The target is a GWxTD domain-containing protein from a marine sediment metagenome, possibly a single domain of a larger chain. Its site combines strands, short helical stretches and neighbouring loops, and the binder is a nanobody.

Target sequence: MLWAIEKAKFGQTFISYGSKYLDFDIRFDRERKEIEISIPVSSLSFRAEDGLLKADFEFKFFINEKGGLKRDEFTRLRSFAKPEDDVLQLEEIIFNFPYDLKPGKYYFDVLLIGKDGIGKARKIFEIKV

Starting nanobody: QVQLVESGGGLVQAGGSLKVSCAASGRTISKYTLAWFRQAPGKEREFVSGINSKGDTKYADSVKGRFTISRDNTKNTVSLQMDSLKPEDTAVYYCAAGLNNNINPLKPSFFLYWGQGTQVTVSS

The two are predicted to dock like this:
């Protein structure tokens, strides 16, 4: 996947297409074998439904091994629903995705889609596992 | 909880001006996006104007250039200055508050708190 590698050549700070406000960060937890995505609450808008603040997300992952043959692609859905008082105390929303990788360097190309017009953001990260 | 109470509605002649205000109680509004919606008889509630916690504003095309939204976090108020009023501006005006830092999805479903409304009537 040469274009994913070429996108990563612009450094670790990748800016992709997305709404002005939607943002996220990523890390890989080696001990728990999880991808962790963090989304600043300040970058979100919430639907008000049944006394809860709600948001729905689609995550598309494209993972490529640097200098190797590993290629992986998958989609995950996540939902958030909390009372207003809980949301007011949060700085970020964290989602975890079970995923195992052997030691190495990888490019994580991630497309975050917020449902109901919240926006999209795409970022490419170089992650040492 | 937040309670919102609109005031300042009334009868005005076409071409005139009117200012509606919304007073919030229960919490400070500093973290909220505030918006005005309006609803004429037999029509769906429609977005008029919004202002987020950072002061970014948005206006419906039909009111752009004539209406100005403002907020005063110290007084816990949001206001809508309406100039060059037209008969089609006649509606009940509602104040709304939500946790929406992205001003683009300004649909009613993104607002947790609503006022009771204030009537604005523009005569020809």
């Amino acid at each position: 996947m040469l274009w994913a590698i070429e996108k990563a050549k612009f450094g670790q700070t990748f800016i992709s297409y997305g709404s002005k406000y939607l943002d996220f960060d990523i890390r890989f937890d080696r001990e728990r074998k999880e991808i962790e995505i963090s989304i600043p609450v300040s970058s979100l808008s919430f639907r008000a439904e049944d006394g809860l603040l709600k948001a729905d997300f689609e995550f598309k992952f494209f993972i490529n091994e640097k200098g190797g043959l590993k290629r992986d692609e998958f989609t995950r859905l996540r939902s958030f629903a909390k009372p207003e008082d809980d949301v007011l105390q949060l700085e970020e929303i964290i989602f975890n995705f079970p995923y195992d990788l052997k030691p190495g360097k990888y490019y994580f190309d991630v497309l975050l889609i917020g449902k109901d017009g919240i926006g999209k953001a795409r970022k490419i990260f170089e992650i040492k596992v | 909880q937040v309670q919102l109470v609109e005031s300042g509605g009334g009868l005005v002649q076409a071409g005139g001006s009117l200012k509606v205000s919304c007073a919030a109680s229960g919490r400070t509004i500093s973290k909220y996006t505030l918006a005005w919606f309006r609803q004429a008889p037999g029509k769906e509630r429609e977005f008029v104007s919004g202002i987020n916690s950072k002061g970014d504003t948005k206006y419906a095309d039909s009111v752009k250039g004539r209406f100005t939204i403002s907020r005063d976090n110290t007084k816990n108020t949001v206001s809508l200055q309406m100039d060059s009023l037209k008969p089609e501006d006649t509606a009940v005006y509602y104040c709304a508050a939500g946790l929406n830092n992205n001003i683009n999805p300004l649909k009613p479903s993104f607002f947790l708190y609503w006022g009771q409304g204030t009537q604005v009537t523009v005569s020809s």

All structures and outcomes here are computed rather than measured, so real binding may differ. Residues are numbered sequentially along each chain, not by an antibody scheme.

In the starting model, the nanobody's CDR3 loop forms backbone hydrogen bonds with target Leu44, Phe46 and Ala48, while CDR1 meets the target helix bearing Glu84, Asp85 and Leu88. Each variant makes replacements in the baseline, the best nanobody so far, and is compared with it.

The first variant is p.Tyr32Arg/p.Phe110Leu. In CDR1, Tyr32 hydrogen-bonds to target Glu84, and in CDR3, Phe110 rests against target Ser45, Phe46, Arg47 and Asp116. Predicted affinity is greatly reduced, and the variant cannot be placed reliably on the target. Leucine may cover less surface than the flat ring does, but either replacement could be responsible.

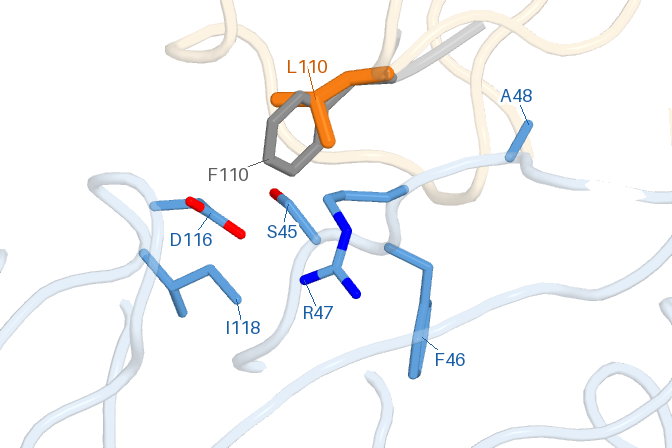
The p.Phe110Leu replacement, overlaid on the baseline pose, with the old side chain gray, the new one orange and target residues, including Phe46, Arg47 and Asp116, blue. Each close-up shows one of several predicted models, with close polar atoms joined by dashes; the discussion ignores those that don't recur across predictions.

The variant p.Tyr32Asn/p.Ser109Trp changes the same partner of target Glu84, along with a CDR3 serine whose backbone pairs with target Ala48. Modelled binding moves sharply downward, with no dependable pose. Asparagine may be too short to reach the glutamate, or tryptophan too bulky beside the strand.

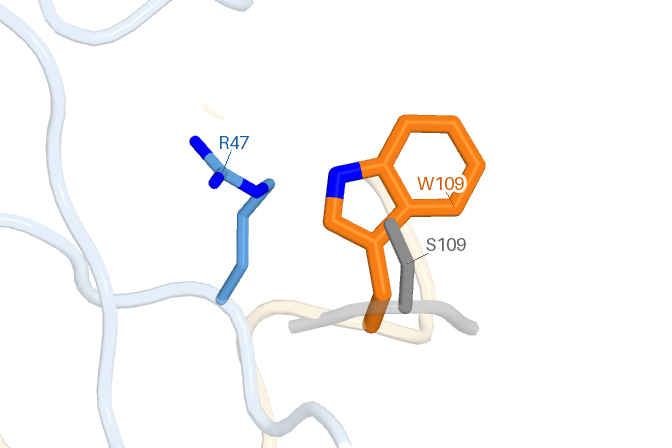
The p.Ser109Trp replacement beside target Arg47.

In p.Lys54Arg/p.Asn101Tyr, the outgoing CDR2 lysine has no lasting target contact, while Asn101 in CDR3 touches target Ser42 and pairs with the Leu44 backbone. The prediction flags a possible affinity gain, and this becomes the baseline. Arg54 hydrogen-bonds to the backbone of target Ser42, and Tyr101 keeps the asparagine's contacts while reaching target Val41. Binder Lys31 and Leu99 also gain packing against target Leu88 and Val87, respectively. The greater reach of either new side chain may help.

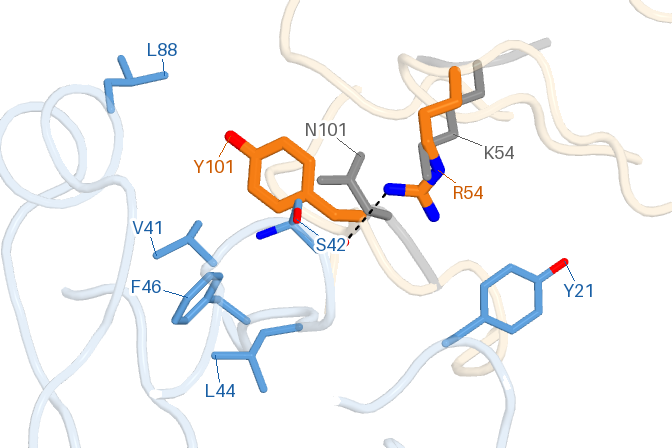
The p.Lys54Arg/p.Asn101Tyr replacements near target Val41, Ser42 and Leu44.

Next comes p.Leu99Met/p.Ser109Arg. Both old CDR3 residues pair with the target backbone, at Phe46 and Ala48 respectively, and the leucine also nestles among target Leu53, Val87 and Leu88. Expected affinity is reduced. Met99 keeps those contacts, and Arg109 adds a salt bridge to target Asp116 but lies near the positive target Arg47. Binder Lys31 also loses its hold on target Leu88. Charge repulsion, or the cost of ordering a flexible methionine, may outweigh the new bridge.

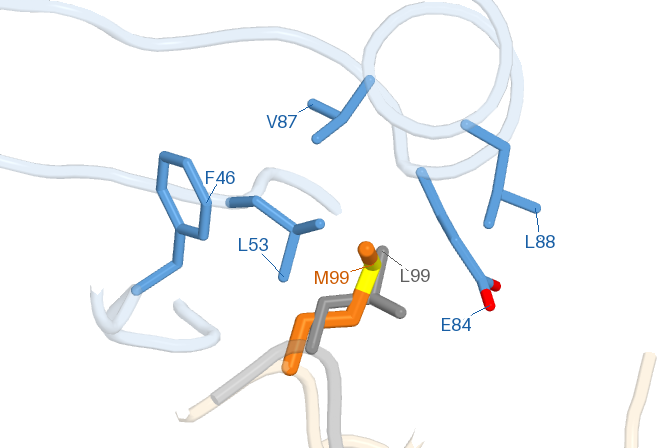
The p.Leu99Met replacement among target Phe46, Leu53, Val87 and Leu88.

The variant p.Arg27Gln/p.Arg54Gly/p.Asn102Val/p.Phe110Leu spans all three CDRs. Arg27 forms salt bridges with target Glu84 and Asp85, Arg54 bonds to target Ser42, and Phe110 covers the target strand. Asn102 touches target Tyr21 and hydrogen-bonds to target Leu44, Ser45 and Ile118. The predicted direction for binding is steeply downward. No trustworthy complex emerges, and with so many contacts at stake no single replacement can be blamed.

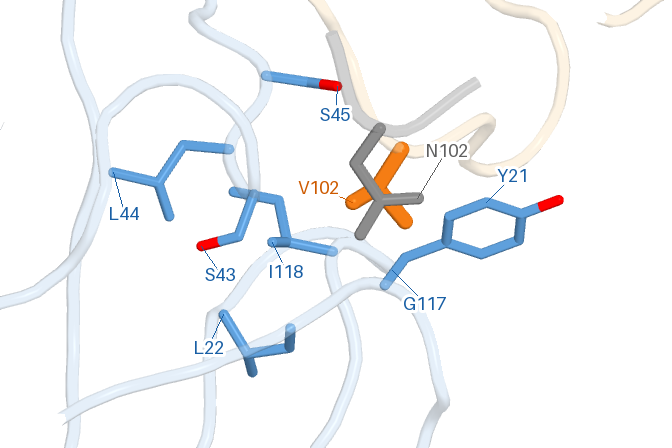
The p.Asn102Val replacement, overlaid on the baseline pose, near target Tyr21, Leu44 and Ile118.

With p.Arg27Ser/p.Tyr101Arg/p.Asn102Phe/p.Asn104Thr, binder positions 27 and 102 change again. They are joined by Tyr101, which lies against target Val41 and Ser42, and Asn104, which only grazes target Tyr21 and Gly117. The model flags a possible large loss of affinity and offers no reliable pose. Losing the salt bridges and forcing a ring into the polar niche of binder Asn102 are both plausible causes.

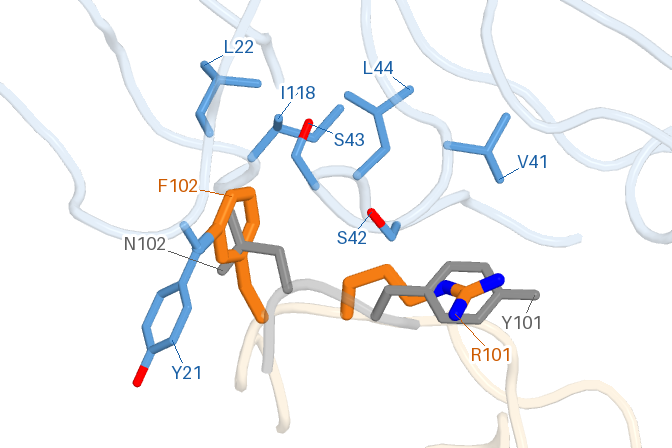
The p.Tyr101Arg/p.Asn102Phe replacements near target Tyr21, Ser42 and Ile118.

The variant p.Tyr32Trp/p.Leu99Ile/p.Tyr101Trp/p.Phe110Leu alters residues that touch target Glu84, Leu53, Ser42 and Arg47, respectively. Computed affinity is much reduced, and the binder's placement is uncertain. All the new side chains are aromatic or aliphatic, which suggests that hydrophobic character alone is not enough and that shape matters too.

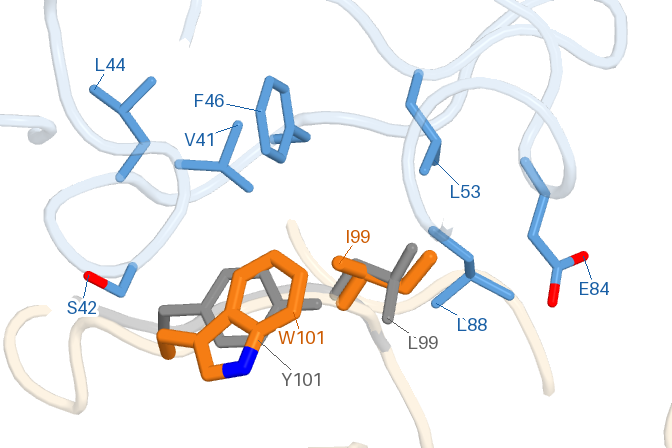
The p.Leu99Ile/p.Tyr101Trp replacements with target Ser42, Phe46, Leu53 and Leu88.

In p.Leu99Ala/p.Phe110Tyr, the leucine facing target Leu53, Val87 and Leu88 is shortened, and the ring beside target Asp116 acquires a hydroxyl. Predicted binding moves downward. Tyr110 retains the ring's packing and hydrogen-bonds to that aspartate. Ala99 keeps its backbone bond and touches target Phe46, but no longer reaches the hydrophobic cluster. The lost burial probably costs more than the new polar contacts return.

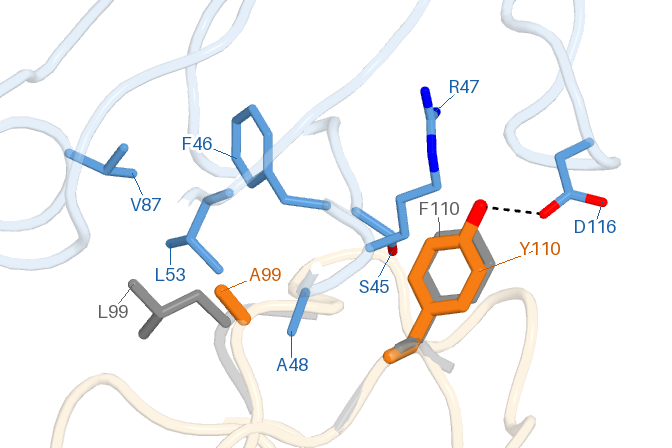
The p.Leu99Ala/p.Phe110Tyr replacements with target Phe46, Leu53, Val87 and Asp116.

The variant p.Asn102Met/p.Phe110Arg replaces the asparagine bonded to the backbone of target Ile118 and the ring lying against target Arg47. A possible large affinity loss is flagged in the prediction, which settles on no clear pose. Methionine lacks the amide's hydrogen-bond donor, and arginine would bring like charges together, so both may contribute.

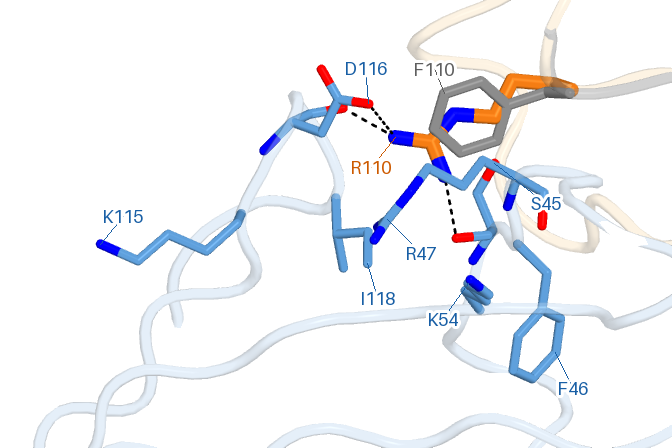
The p.Phe110Arg replacement near target Arg47, Lys54, Lys115 and Asp116.

In p.Tyr32Phe/p.Tyr101Asp/p.Ser109Gly/p.Phe110Leu, the outgoing Tyr32 bonds to target Glu84, while the other three residues line the target from Val41 to Ala48. Expected affinity is greatly reduced, without a dependable complex to inspect. Possible reasons include the missing hydroxyl at binder position 32, a looser backbone at 109 and the absent ring at 110.

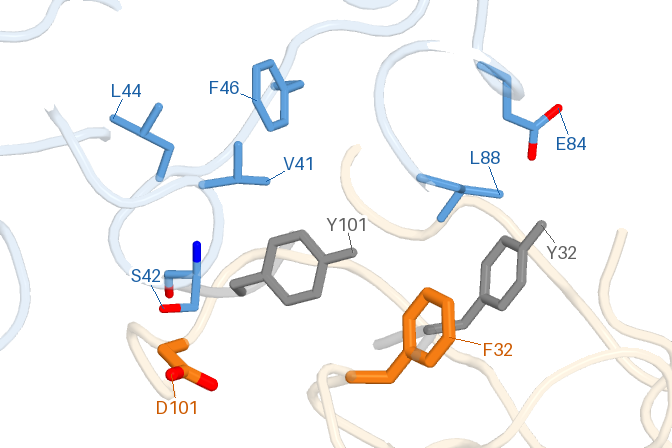
The p.Tyr32Phe/p.Tyr101Asp replacements with target Val41, Ser42 and Glu84.

The variant p.Asn100Ala/p.Pro105Val stays within CDR3. Asn100 hydrogen-bonds to target Ser45, and Pro105 only brushes that serine and target Asp116 to Ile118. Modelled binding moves upward, and both replacements enter the baseline. Ala100 makes only light contact with target Leu44 to Phe46, while Val105 settles against target Gly117. Valine may suit the surface that glycine leaves open, or the loop may sit more comfortably. The Asn100 hydrogen bond appears dispensable in this pairing.

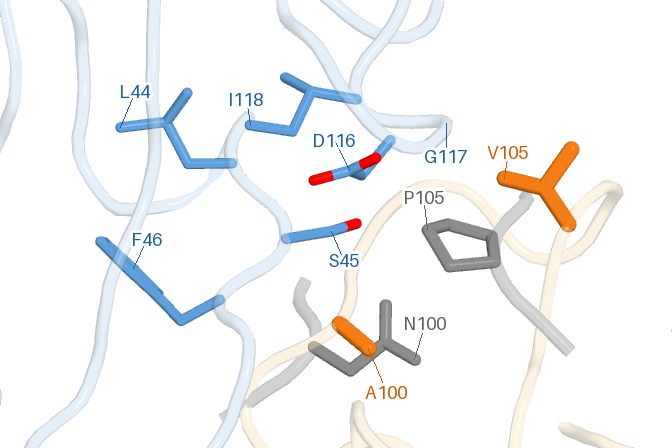
The p.Asn100Ala/p.Pro105Val replacements near target Ser45 and Gly117.

Next is p.Tyr101Asn/p.Ile103Val/p.Lys107Arg/p.Ser109Lys, also in CDR3. In this baseline, Tyr101 touches target Tyr21, Ser42 and Ser43, and Ile103 skims target Tyr21. Lys107 has no steady partner, and Ser109 pairs with target Ala48. The prediction flags a possible affinity gain, so all four replacements are carried forward.

The restored Asn101 hydrogen-bonds to the backbone of target Ser43, and Arg107 to that of target Asp116, while Val103 remains peripheral. Lys109 keeps the backbone pairing, lies along target Arg47 and forms a salt bridge with target Asp116. Engaging this aspartate may help, although a similar bridge was not enough in the variant carrying Arg109.

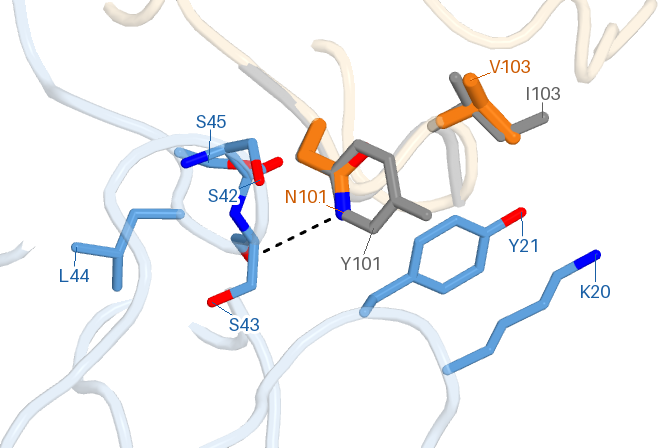
The p.Tyr101Asn/p.Ile103Val replacements near target Tyr21, Ser42 and Ser43.

The variant p.Leu99Arg/p.Val103Ile changes the leucine lodged against target Leu53 and Leu88 and the valine at the edge of target Tyr21. Predicted affinity is sharply reduced, and no reliable pose is found. A charge in the hydrophobic cluster is the likelier cause, though it is not tested alone.

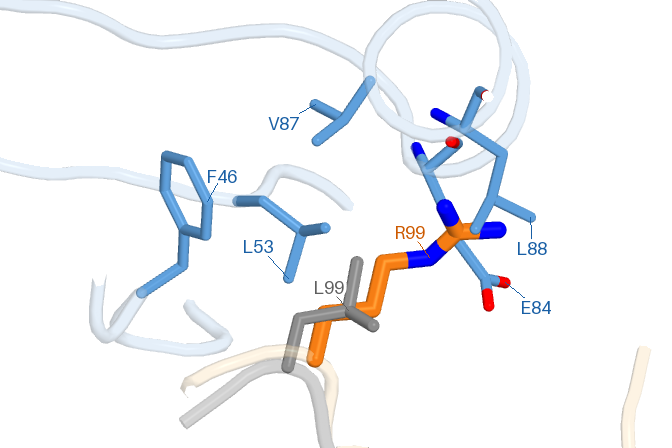
The p.Leu99Arg replacement, overlaid on the baseline pose, among target Leu53, Val87 and Leu88.

In p.Val103Ile/p.Phe110Asp, the same valine changes along with the ring covering target Ser45, Phe46, Arg47 and Ile118. Computed binding heads steeply downward. Ile103 still hardly meets target Tyr21, and Asp110 only grazes target Phe46 and Arg47. Lost aromatic packing is the probable explanation, perhaps compounded by a negative charge near target Asp116.

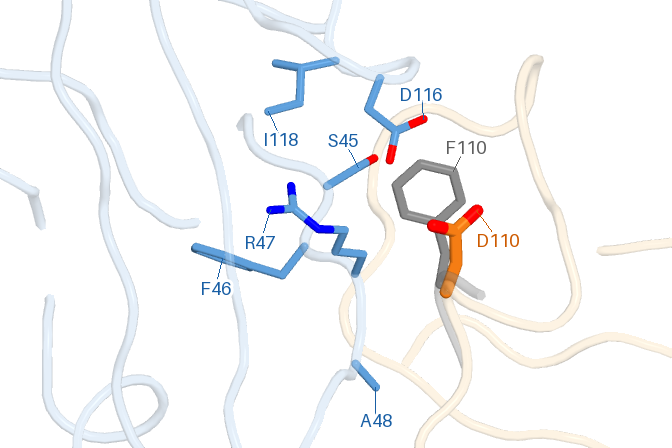
The p.Phe110Asp replacement with target Phe46, Arg47, Asp116 and Ile118.

The variant p.Arg27Glu/p.Asp56Glu involves two charged sites: Arg27 pairs with target Glu84 and Asp85, and Asp56 in CDR2 with target Lys20. The model flags a possible large affinity loss and cannot place the binder with confidence. Glu27 would face two acidic residues, so repulsion seems a stronger explanation than the longer side chain at binder position 56.

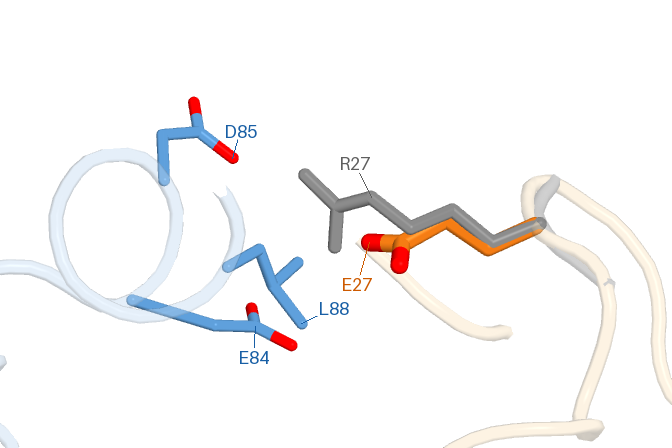
The p.Arg27Glu replacement, overlaid on the baseline pose, beside target Glu84, Asp85 and Leu88.

In p.Asn101Leu/p.Val103Ile, the outgoing asparagine bonds to the backbone of target Ser43, and the valine lightly touches target Tyr21. Expected affinity is reduced. Leu101 keeps its own backbone bonds and contacts target Val41 and Ser42, while Ile103 now packs against target Tyr21. However, the bond to target Ser43 disappears, as does the bridge from binder Asp56 to target Lys20. The added packing apparently does not repay these polar losses.

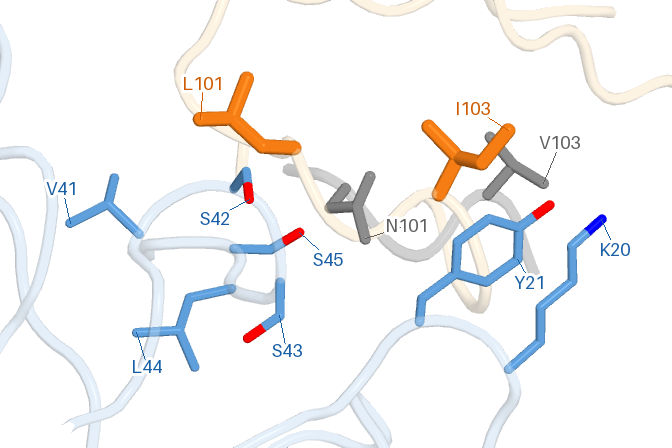
The p.Asn101Leu/p.Val103Ile replacements near target Lys20, Tyr21, Ser42 and Ser43.

The best design overall is therefore p.Lys54Arg/p.Asn100Ala/p.Ile103Val/p.Pro105Val/p.Lys107Arg/p.Ser109Lys. It is predicted to bind far better than the starting nanobody, with a confidently modelled interface.

Final nanobody: QVQLVESGGGLVQAGGSLKVSCAASGRTISKYTLAWFRQAPGKEREFVSGINSRGDTKYADSVKGRFTISRDNTKNTVSLQMDSLKPEDTAVYYCAAGLANNVNVLRPKFFLYWGQGTQVTVSS

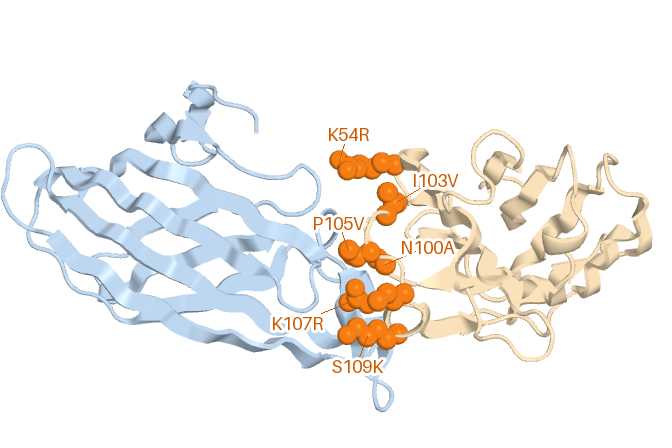
The final complex, with the target pale blue, the binder pale orange and side chains that differ from the start as orange spheres.

For this target, the predictions favor a CDR3 that pairs with the target backbone from Leu44 to Ala48, anchored by two hydrophobic side chains. Binder Leu99 fits against target Leu53 and Leu88, and Phe110 lays an aromatic ring across the strand. Between them, Asn101 and Asn102 offer small amides to exposed target backbone. The acidic target helix is met by a positive Arg27 and by hydrogen bonds from binder Tyr32 and Tyr113.

Around this core, the favored binder has a small Ala100, Val105 against target Gly117, Arg107 and Lys109 at target Asp116, and Arg54 and Asp56 at target Lys20. Because replacements always come in groups, each preference is an inference. The predictions argue against shrinking or charging binder position 99, removing the ring at 110 or the positive charge at 27, and replacing Tyr32 or Asn102.